The target is the CRISPR-associated endoribonuclease Cas2 from Spirosomataceae.

Target sequence: MYLAFYDIEIDRIRTRVADKLLRAGLERIQYSVFFGPLTDTQKKKLLTDIEKIVGDLSKSNFLLIPLSPTNIENAYHCGETPPDWEYLLGKQLTLII

Starting minibinder sequence: SSVAMEAAIILAAALGDADEDEFESRVEELLRRVRDVPGEELRRIQAEILEGMLRYFRRRRRQ

Predicted complex (target, then binder):
């Protein structure tokens, strides 16, 4: 199971990314969040397509996280700003913020 | 926005230690915990994500 997230300013690019996620078989569960299973082949194709669309495009971020014990180590990110993993993992421990 | 990404990452980390057999019940537990916290944008988005995961599982069981 995977969570996919994007934050993309340019509407045309955002729509293309969302379409790739839907075609990969993921379900939109929130405005910019998708959820579902991916085979290794589906994942590789998806990430290749996303990298071509987003790459290092400014004001754009894409994140794919496996829901597994090594999820952070195996997360894929592309875009301008990597997640602040240390800060965010500290928040997970409390679930208060 | 960045709040949705933050919500998604926090939930992924919290769900990462759940076995496949326990994943859905862990989602239900987290949803109860999130609903017990005073309302904020982060908590509202976390609830929406968890509720979406539960809808996904319910849909698959009915097929």
């Amino acid at each position: 199971m995977y969570l996919a997230f994007y934050d993309i300013e340019i509407d045309r690019i955002r729509t293309r990314v969302a379409d790739k996620l839907l075609r990969a078989g993921l379900e939109r569960i929130q405005y910019s969040v998708f959820f579902g299973p991916l085979t290794d082949t589906q994942k590789k194709k998806l990430l290749t397509d996303i990298e071509k669309i987003v790459g290092d495009l400014s004001k754009s971020n894409f994140l794919l996280i496996p829901l597994s014990p090594t999820n952070i180590e195996n997360a894929y990110h592309c875009g301008e700003t990597p997640p602040d993993w240390e800060y965010l993992l500290g928040k997970q421990l409390t679930l208060i913020i | 926005s960045s709040v949705a990404m933050e919500a998604a990452i926090i939930l992924a980390a919290a769900l990462g230690d759940a076995d496949e057999d326990e994943f859905e019940s862990r989602v239900e537990e987290l949803l109860r915990r999130v609903r017990d916290v005073p309302g904020e944008e982060l908590r509202r988005i976390q609830a929406e994500i968890l509720e979406g995961m539960l809808r996904y599982f319910r849909r698959r069981r009915r097929q």

All structures and effects on binding described here are computed, and none has been measured.

The first variant carries Ser1→Tyr at the binder's N-terminus, where serine only grazes target Phe5 and Asp7. With this substitution, the complex is predicted to be less stable. The tyrosine lies against target Asn61, Thr81 and Pro83 and hydrogen-bonds to the Thr81 backbone. Nearby contacts rearrange, with binder Ala4 leaving target Phe5 and binder Ile9 leaving target Pro83, so accommodating the ring may cost more than its contacts return.

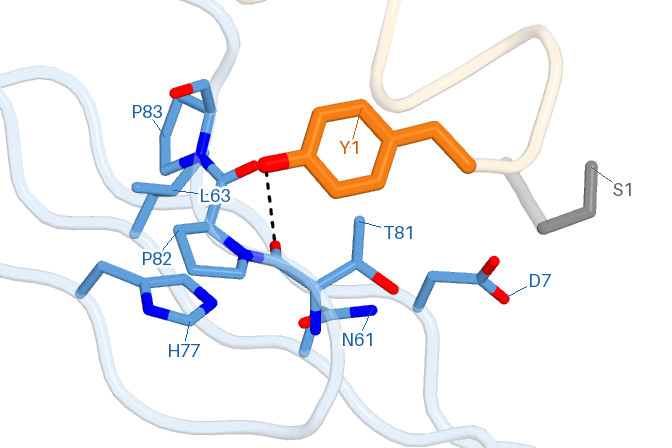
Ser1→Tyr, with the old binder laid onto the new pose, the old side chain in gray, the new one in orange, and target residues including Asn61, Thr81 and Pro83 in blue. The close-ups each come from a single predicted structure, whose polar contacts are dashed; some don't hold up in repeat predictions, and the text doesn't count them.

Met5→Leu alters a residue in the binder's first helix that rests against target Phe5, Leu63 and Pro83. Incorporating it is not expected to alter affinity, and the starting design remains the running best. Leucine keeps only the Phe5 contact, which suggests that methionine's reach to Leu63 and Pro83 adds little.

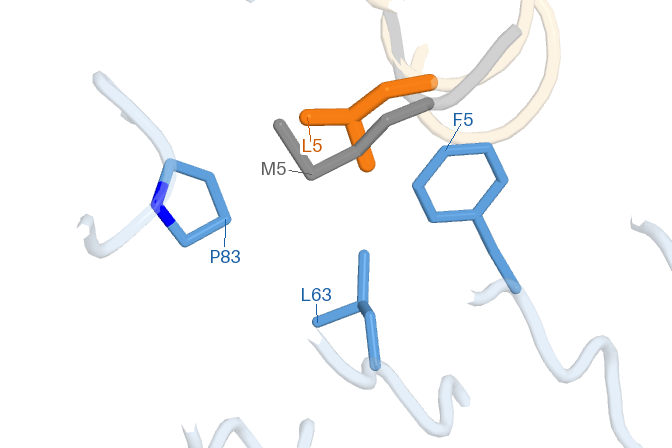
Met5→Leu beside target Phe5, Leu63 and Pro83.

The next variant combines Met5→Ile, at the same site, with Ala14→Tyr, where alanine lightly touches target Gln92. This pair of substitutions in the binder is predicted to weaken binding. Ile5 meets target Phe5, Tyr6 and Asp7, Tyr14 meets target Gln92 and Ile97, and binder Ala4 loses target Phe5. Either a β-branched residue in the helix or a bulky ring at position 14 could be responsible, and the variant does not separate them.

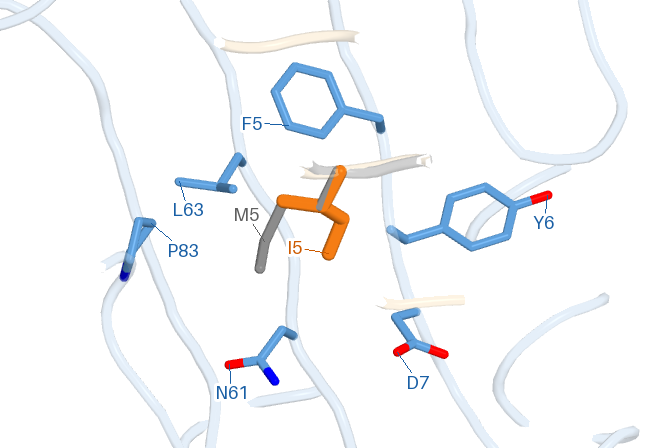
Met5→Ile among target Phe5, Tyr6, Asp7, Leu63 and Pro83.

Ala4→Leu enlarges a first-helix side chain that sits against target Phe5. In terms of predicted binding, it is neither a gain nor a loss relative to the running best. The leucine contacts target Val33 instead, while binder Ile49 gives up that same residue, so one hydrophobic contact appears to be traded for another.

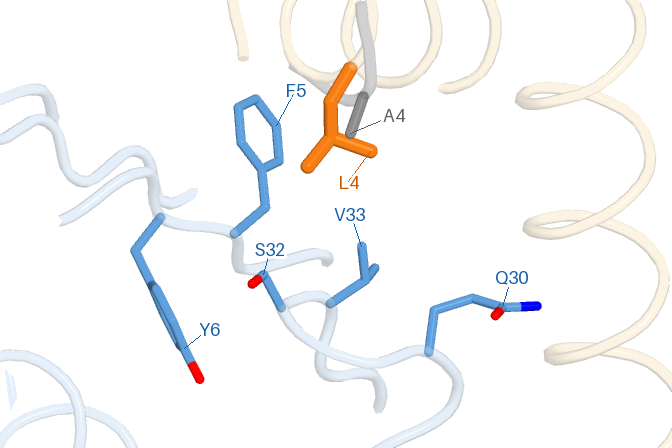
Ala4→Leu near target Phe5, Gln30 and Val33.

Glu40→Gln removes a negative charge from a binder loop residue that has no lasting contact with the target. Assuming the binder acquires it, the modelled complex is about as stable as before. Glutamine also stays clear of the target, consistent with a charge that matters little to the interface.

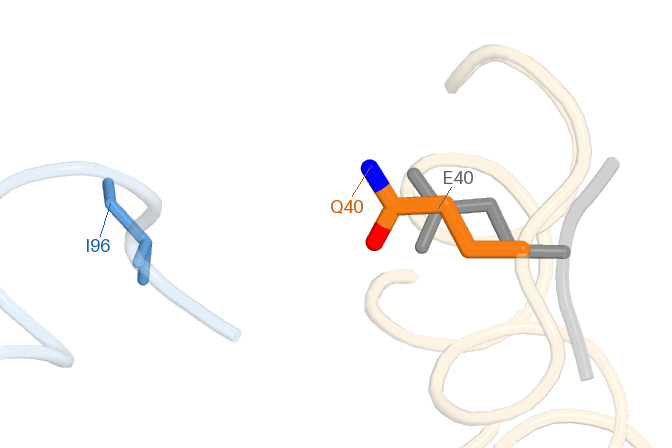
Glu40→Gln shown with target Ile96.

Arg33→Met lies in the binder's second helix, where arginine makes marginal contact with target Leu95. Incorporating it leaves computed affinity essentially unchanged. Methionine settles against target Ile96, but this nonpolar contact apparently offers no advantage over a loosely engaged arginine.

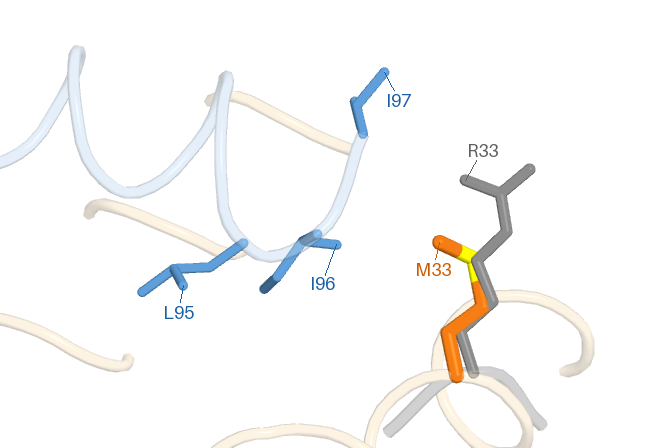
Arg33→Met beside target Leu95, Ile96 and Ile97.

Gly16→Phe puts an aromatic ring on a first-helix position that skims target Ser68, Pro69 and Asn71. The substitution is predicted to weaken binding to the target. The ring brushes the target from Pro66 to Ile72 without seating firmly, and the backbone hydrogen bond from binder Ala12 to target Asn71 disappears. There is probably too little room here for a large side chain.

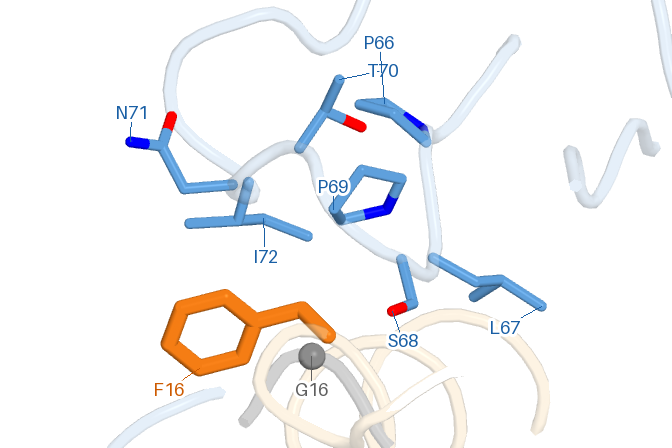
Gly16→Phe along the target segment from Pro66 to Ile72.

Ile10→Val shortens a first-helix side chain that leans on target Gln92. For predicted binding, this is neither a step forward nor a step back. Valine keeps the Gln92 contact, and binder Ser1 gains a hydrogen bond to target Asp7. A slightly smaller branched hydrophobic residue seems able to do the same job.

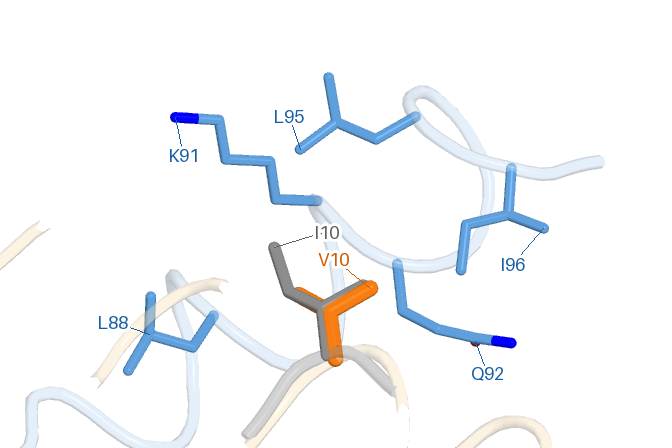
Ile10→Val near target Leu88, Lys91 and Gln92.

Arg33→Pro is paired with Glu48→Arg in the binder's third helix. Arg33 only grazes target Leu95, and Glu48 likewise grazes target Ile29 and Gln30. If the binder acquires both, the complex is expected to be less stable. Arg48 lies against target Gln30, while Pro33 has no persistent partner. Proline lacks the amide hydrogen that helical bonding uses and may distort the second helix, although its effect is not isolated from that of the charge reversal.

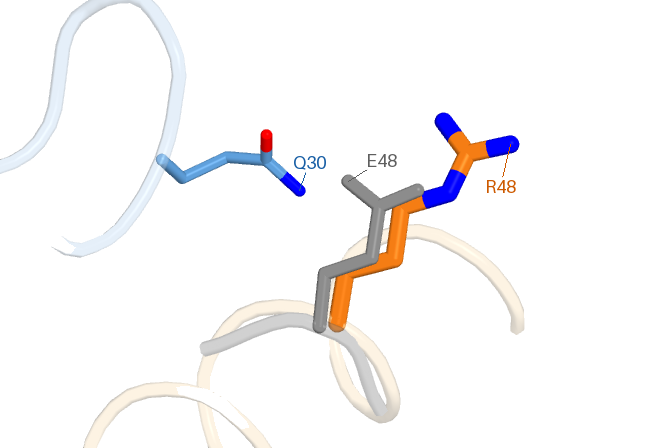
Glu48→Arg beside target Gln30.

Met5→Trp, still made on the starting design, replaces the methionine that touches target Phe5, Leu63 and Pro83. Incorporating it is predicted to boost affinity, and this variant becomes the running best. Tryptophan spans target Phe5, Tyr6 and Asp7 on one strand and Asn61, Phe62 and Leu63 on another. Binder Ala8 and Ile9 now meet target Phe5 in place of binder Ala4, and binder Ser2 gains a backbone hydrogen bond to target Asp7. The broad, flat indole likely covers this surface in a way that methionine, leucine and isoleucine cannot.

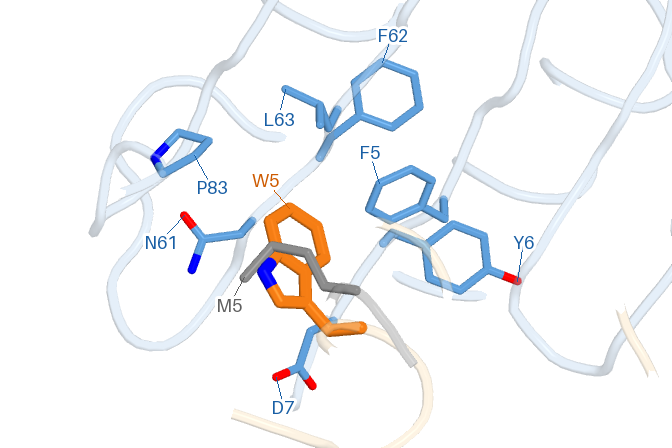
Met5→Trp with target Phe5 to Asp7 and Asn61 to Leu63.

Gln46→Lys adds a positive charge at a third-helix position with no regular target contact. In the binder that now carries Trp5, it is predicted to weaken binding greatly. Lysine finds no steady partner either, yet binder Ser2 loses its hydrogen bond to target Asp7, and binder Ala14 and Ile45 part from target Gln92 and Gln30, respectively. The effect appears indirect, and the contacts at position 46 do not explain it.

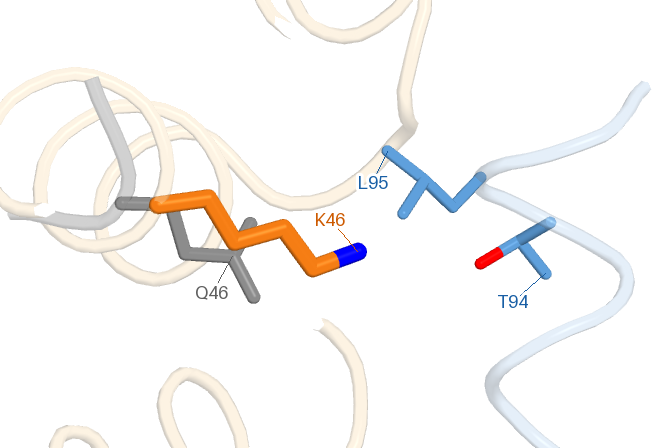
Gln46→Lys shown with target Thr94 and Leu95.

Ile9→Gln introduces a polar side chain where the first helix meets target Phe5, Leu63, Pro83, Trp85 and Leu88. In terms of predicted binding, it is an improvement over the running best and is carried forward. Glutamine retains only Phe5 and Leu88. Binder Ala13 gains target Leu88, while binder Glu6 loses its salt bridge to target Lys91 and binder Ala14 loses target Gln92. The contacts do not readily account for the gain, though an unbranched residue with a good helix propensity may let the helix sit more comfortably.

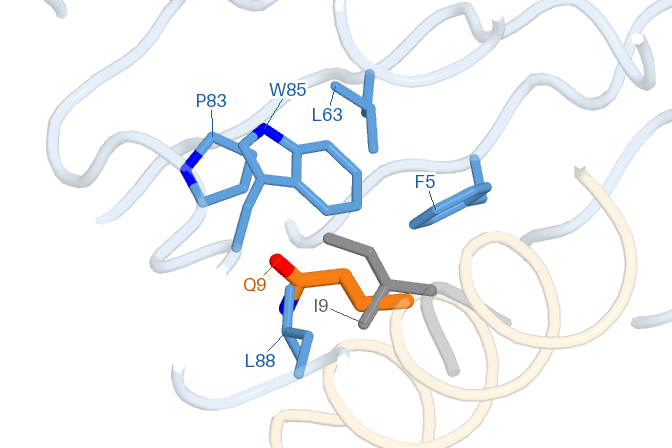
Ile9→Gln among target Phe5, Leu63, Pro83, Trp85 and Leu88.

Ser2→Gly and Phe57→Leu change opposite ends of the binder. At this stage Ser2 has only slight contact with target Asp7, and Phe57, in the third helix, rests on target Phe35. With both substitutions the complex is computed to be more stable, and both join the running best. Gly2 still skims Asp7, Leu57 still contacts Phe35, and binder Ala14 regains target Gln92. A more flexible N-terminus or an easier fit against Phe35 could contribute, but neither substitution can be credited alone.

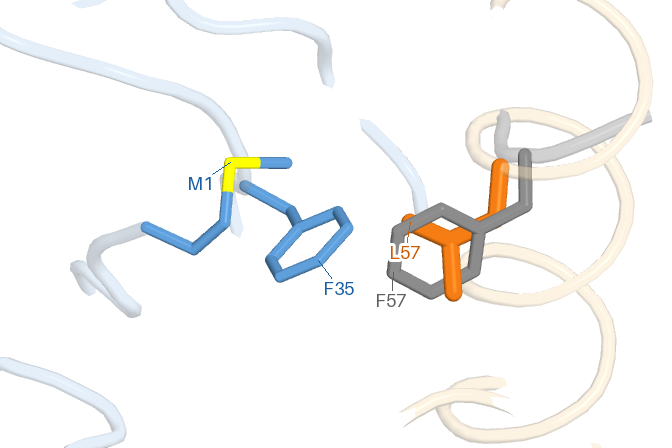
Phe57→Leu beside target Met1 and Phe35.

Ile10→Gln replaces the isoleucine that now lies against target Lys91 and Gln92. Incorporating it is predicted to reduce affinity sharply. Glutamine holds no steady contact, binder Ala13 leaves target Gln92, and the hydrogen bonds from binder Ala12 to target Asn71 and from binder Arg43 to target Thr94 are lost. Given the earlier tolerance of valine, position 10 seems to need a nonpolar surface against the aliphatic parts of these target side chains.

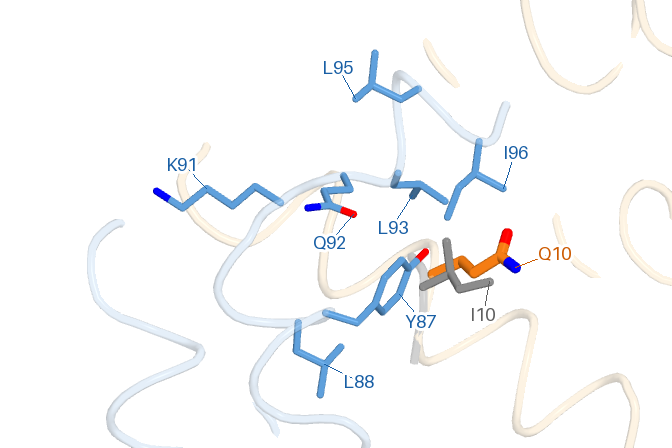
Ile10→Gln near target Leu88, Lys91, Gln92 and Leu95.

Arg43→Glu affects the third-helix residue that hydrogen-bonds to target Thr94. This charge reversal in the binder is predicted to weaken binding substantially. Glutamate makes no lasting contact and the binder shifts on the target, with its Ile10 and Ala13 leaving target Gln92 and its Ala12 losing the bond to target Asn71. Arginine probably helps secure the target's C-terminal segment, and the shorter glutamate cannot replace it as a hydrogen-bond donor.

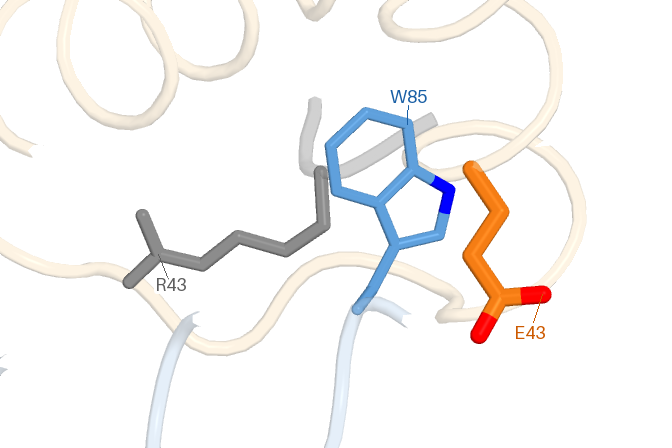
Arg43→Glu shown with target Trp85, with the old binder laid onto the new pose.

Arg55→Leu changes a third-helix residue in glancing contact with target Ile29. In terms of modelled binding, it is a step backward from the running best. Leucine does not engage the target, and binder Arg33 and Arg43 lose their hydrogen bonds to the target's Leu95 backbone and Thr94, respectively. The loss of positive charge may matter, but the local contacts leave these distant changes unexplained.

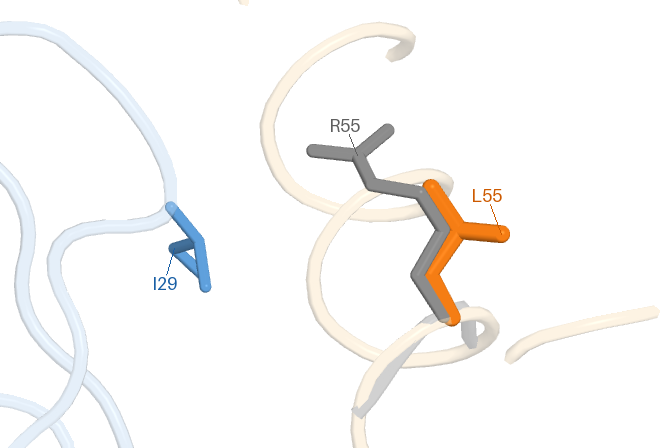
Arg55→Leu near target Ile29.

Phe23→Ala removes a second-helix ring that sits against target Phe35 and Leu67. Should the binder acquire it, the complex is predicted to be far less stable. Alanine reaches neither residue, the binder changes position, and first-helix contacts with target Gln92 and Asn71 are lost. The ring likely serves as a hydrophobic anchor that also keeps the rest of the interface aligned.

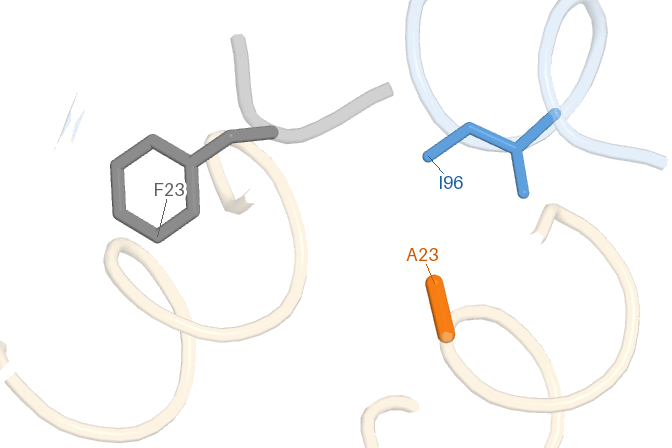
Phe23→Ala shown with target Ile96, with the old binder laid onto the new pose.

Ile10→Gln is next combined with Gly16→Ala. In the running best, Ile10 contacts target Lys91 and Gln92, and Gly16 skims target Ser68, Pro69 and Asn71. Incorporating both is expected to reduce affinity. Gln10 merely brushes target Tyr87 and Ile96, as Ala16 does target Thr70, Ile72 and Gln92. Binder Ala13 moves from target Gln92 to Tyr87, and binder Ala12 again loses its bond to target Asn71. The predicted penalty is smaller than for Ile10→Gln alone, so alanine may partly compensate, perhaps by steadying the helix.

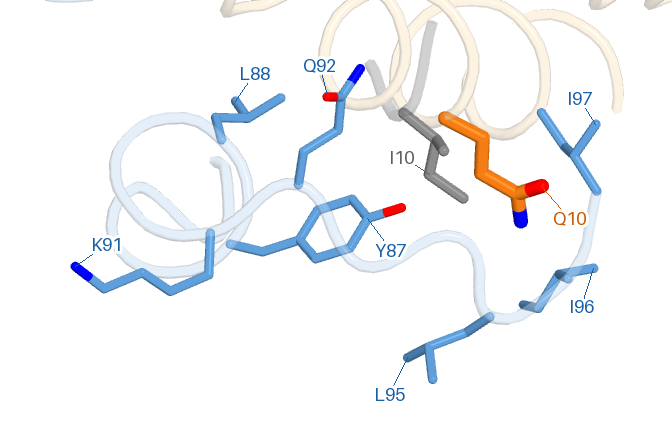
Ile10→Gln with target Tyr87, Lys91, Gln92 and Ile96.

Arg33→Glu replaces an arginine that now lies along target Leu95 and Ile96 and hydrogen-bonds to the backbone of target Leu95 and Ile97. This acidic substitution in the binder is predicted to weaken binding severely. Glutamate keeps only the Ile96 contact, binder Arg43 loses target Thr94, and binder Ile10 and Ala13 lose target Gln92. A carboxylate cannot donate hydrogen bonds to backbone oxygens and may be repelled by the target's C-terminus. Methionine was probably tolerated earlier because it is uncharged and the arginine had not yet formed these bonds.

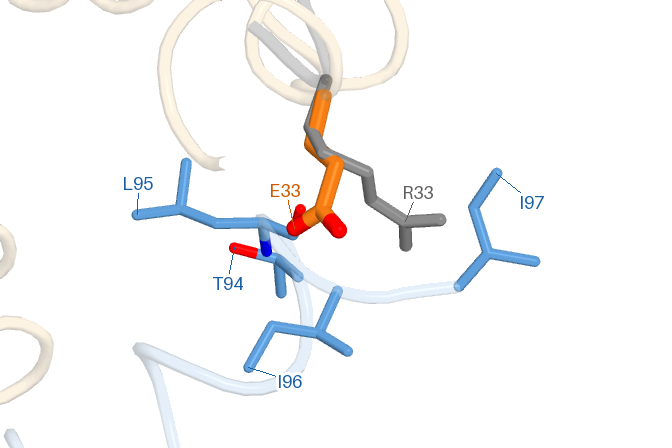
Arg33→Glu beside target Thr94, Leu95, Ile96 and Ile97.

The best design overall carries Ser2→Gly, Met5→Trp, Ile9→Gln and Phe57→Leu. It is predicted to bind far better than the starting design, and its interface is modelled with confidence.

Final sequence: SGVAWEAAQILAAALGDADEDEFESRVEELLRRVRDVPGEELRRIQAEILEGMLRYLRRRRRQ

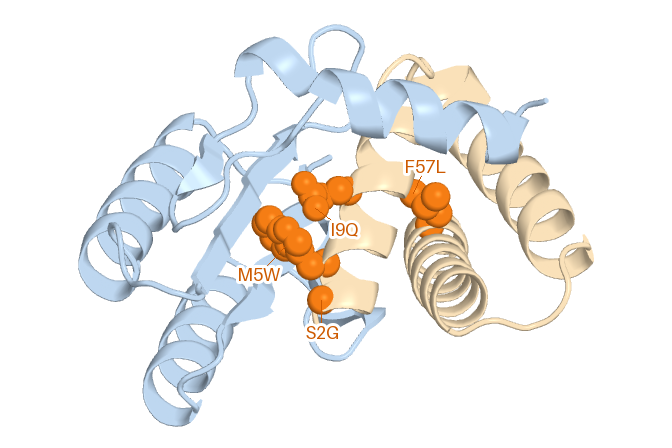
The whole final complex, with the target in pale blue, the binder in pale orange and the side chains that differ from the start as orange spheres.

Against this target, the predictions favor a large aromatic residue at binder position 5, where tryptophan covers the target strands bearing Phe5 and Leu63. They also favor phenylalanine at position 23 against target Phe35 and Leu67, and a branched hydrophobic residue at position 10 against target Gln92. More hydrophobic contact is not always preferred, since glutamine outperforms isoleucine at position 9 once Trp5 is present. Gly2 and Leu57 are supported only as a pair. In the third helix, binder Ile49, Met53 and Tyr56 cover the target surface around Val33 and Phe35, and binder Arg59 forms a salt bridge with target Glu27, although these positions were not varied.

Facing the target's C-terminal segment, from Thr94 to Ile97, the predictions favor long, positively charged hydrogen-bond donors, supplied by arginine at binder positions 33 and 43, and strongly disfavor glutamate at either. They also argue against a bulky ring at position 1 or 16, glutamine at 10, alanine at 23, lysine at 46 and leucine at 55, even though the last two positions have little or no direct contact with the target.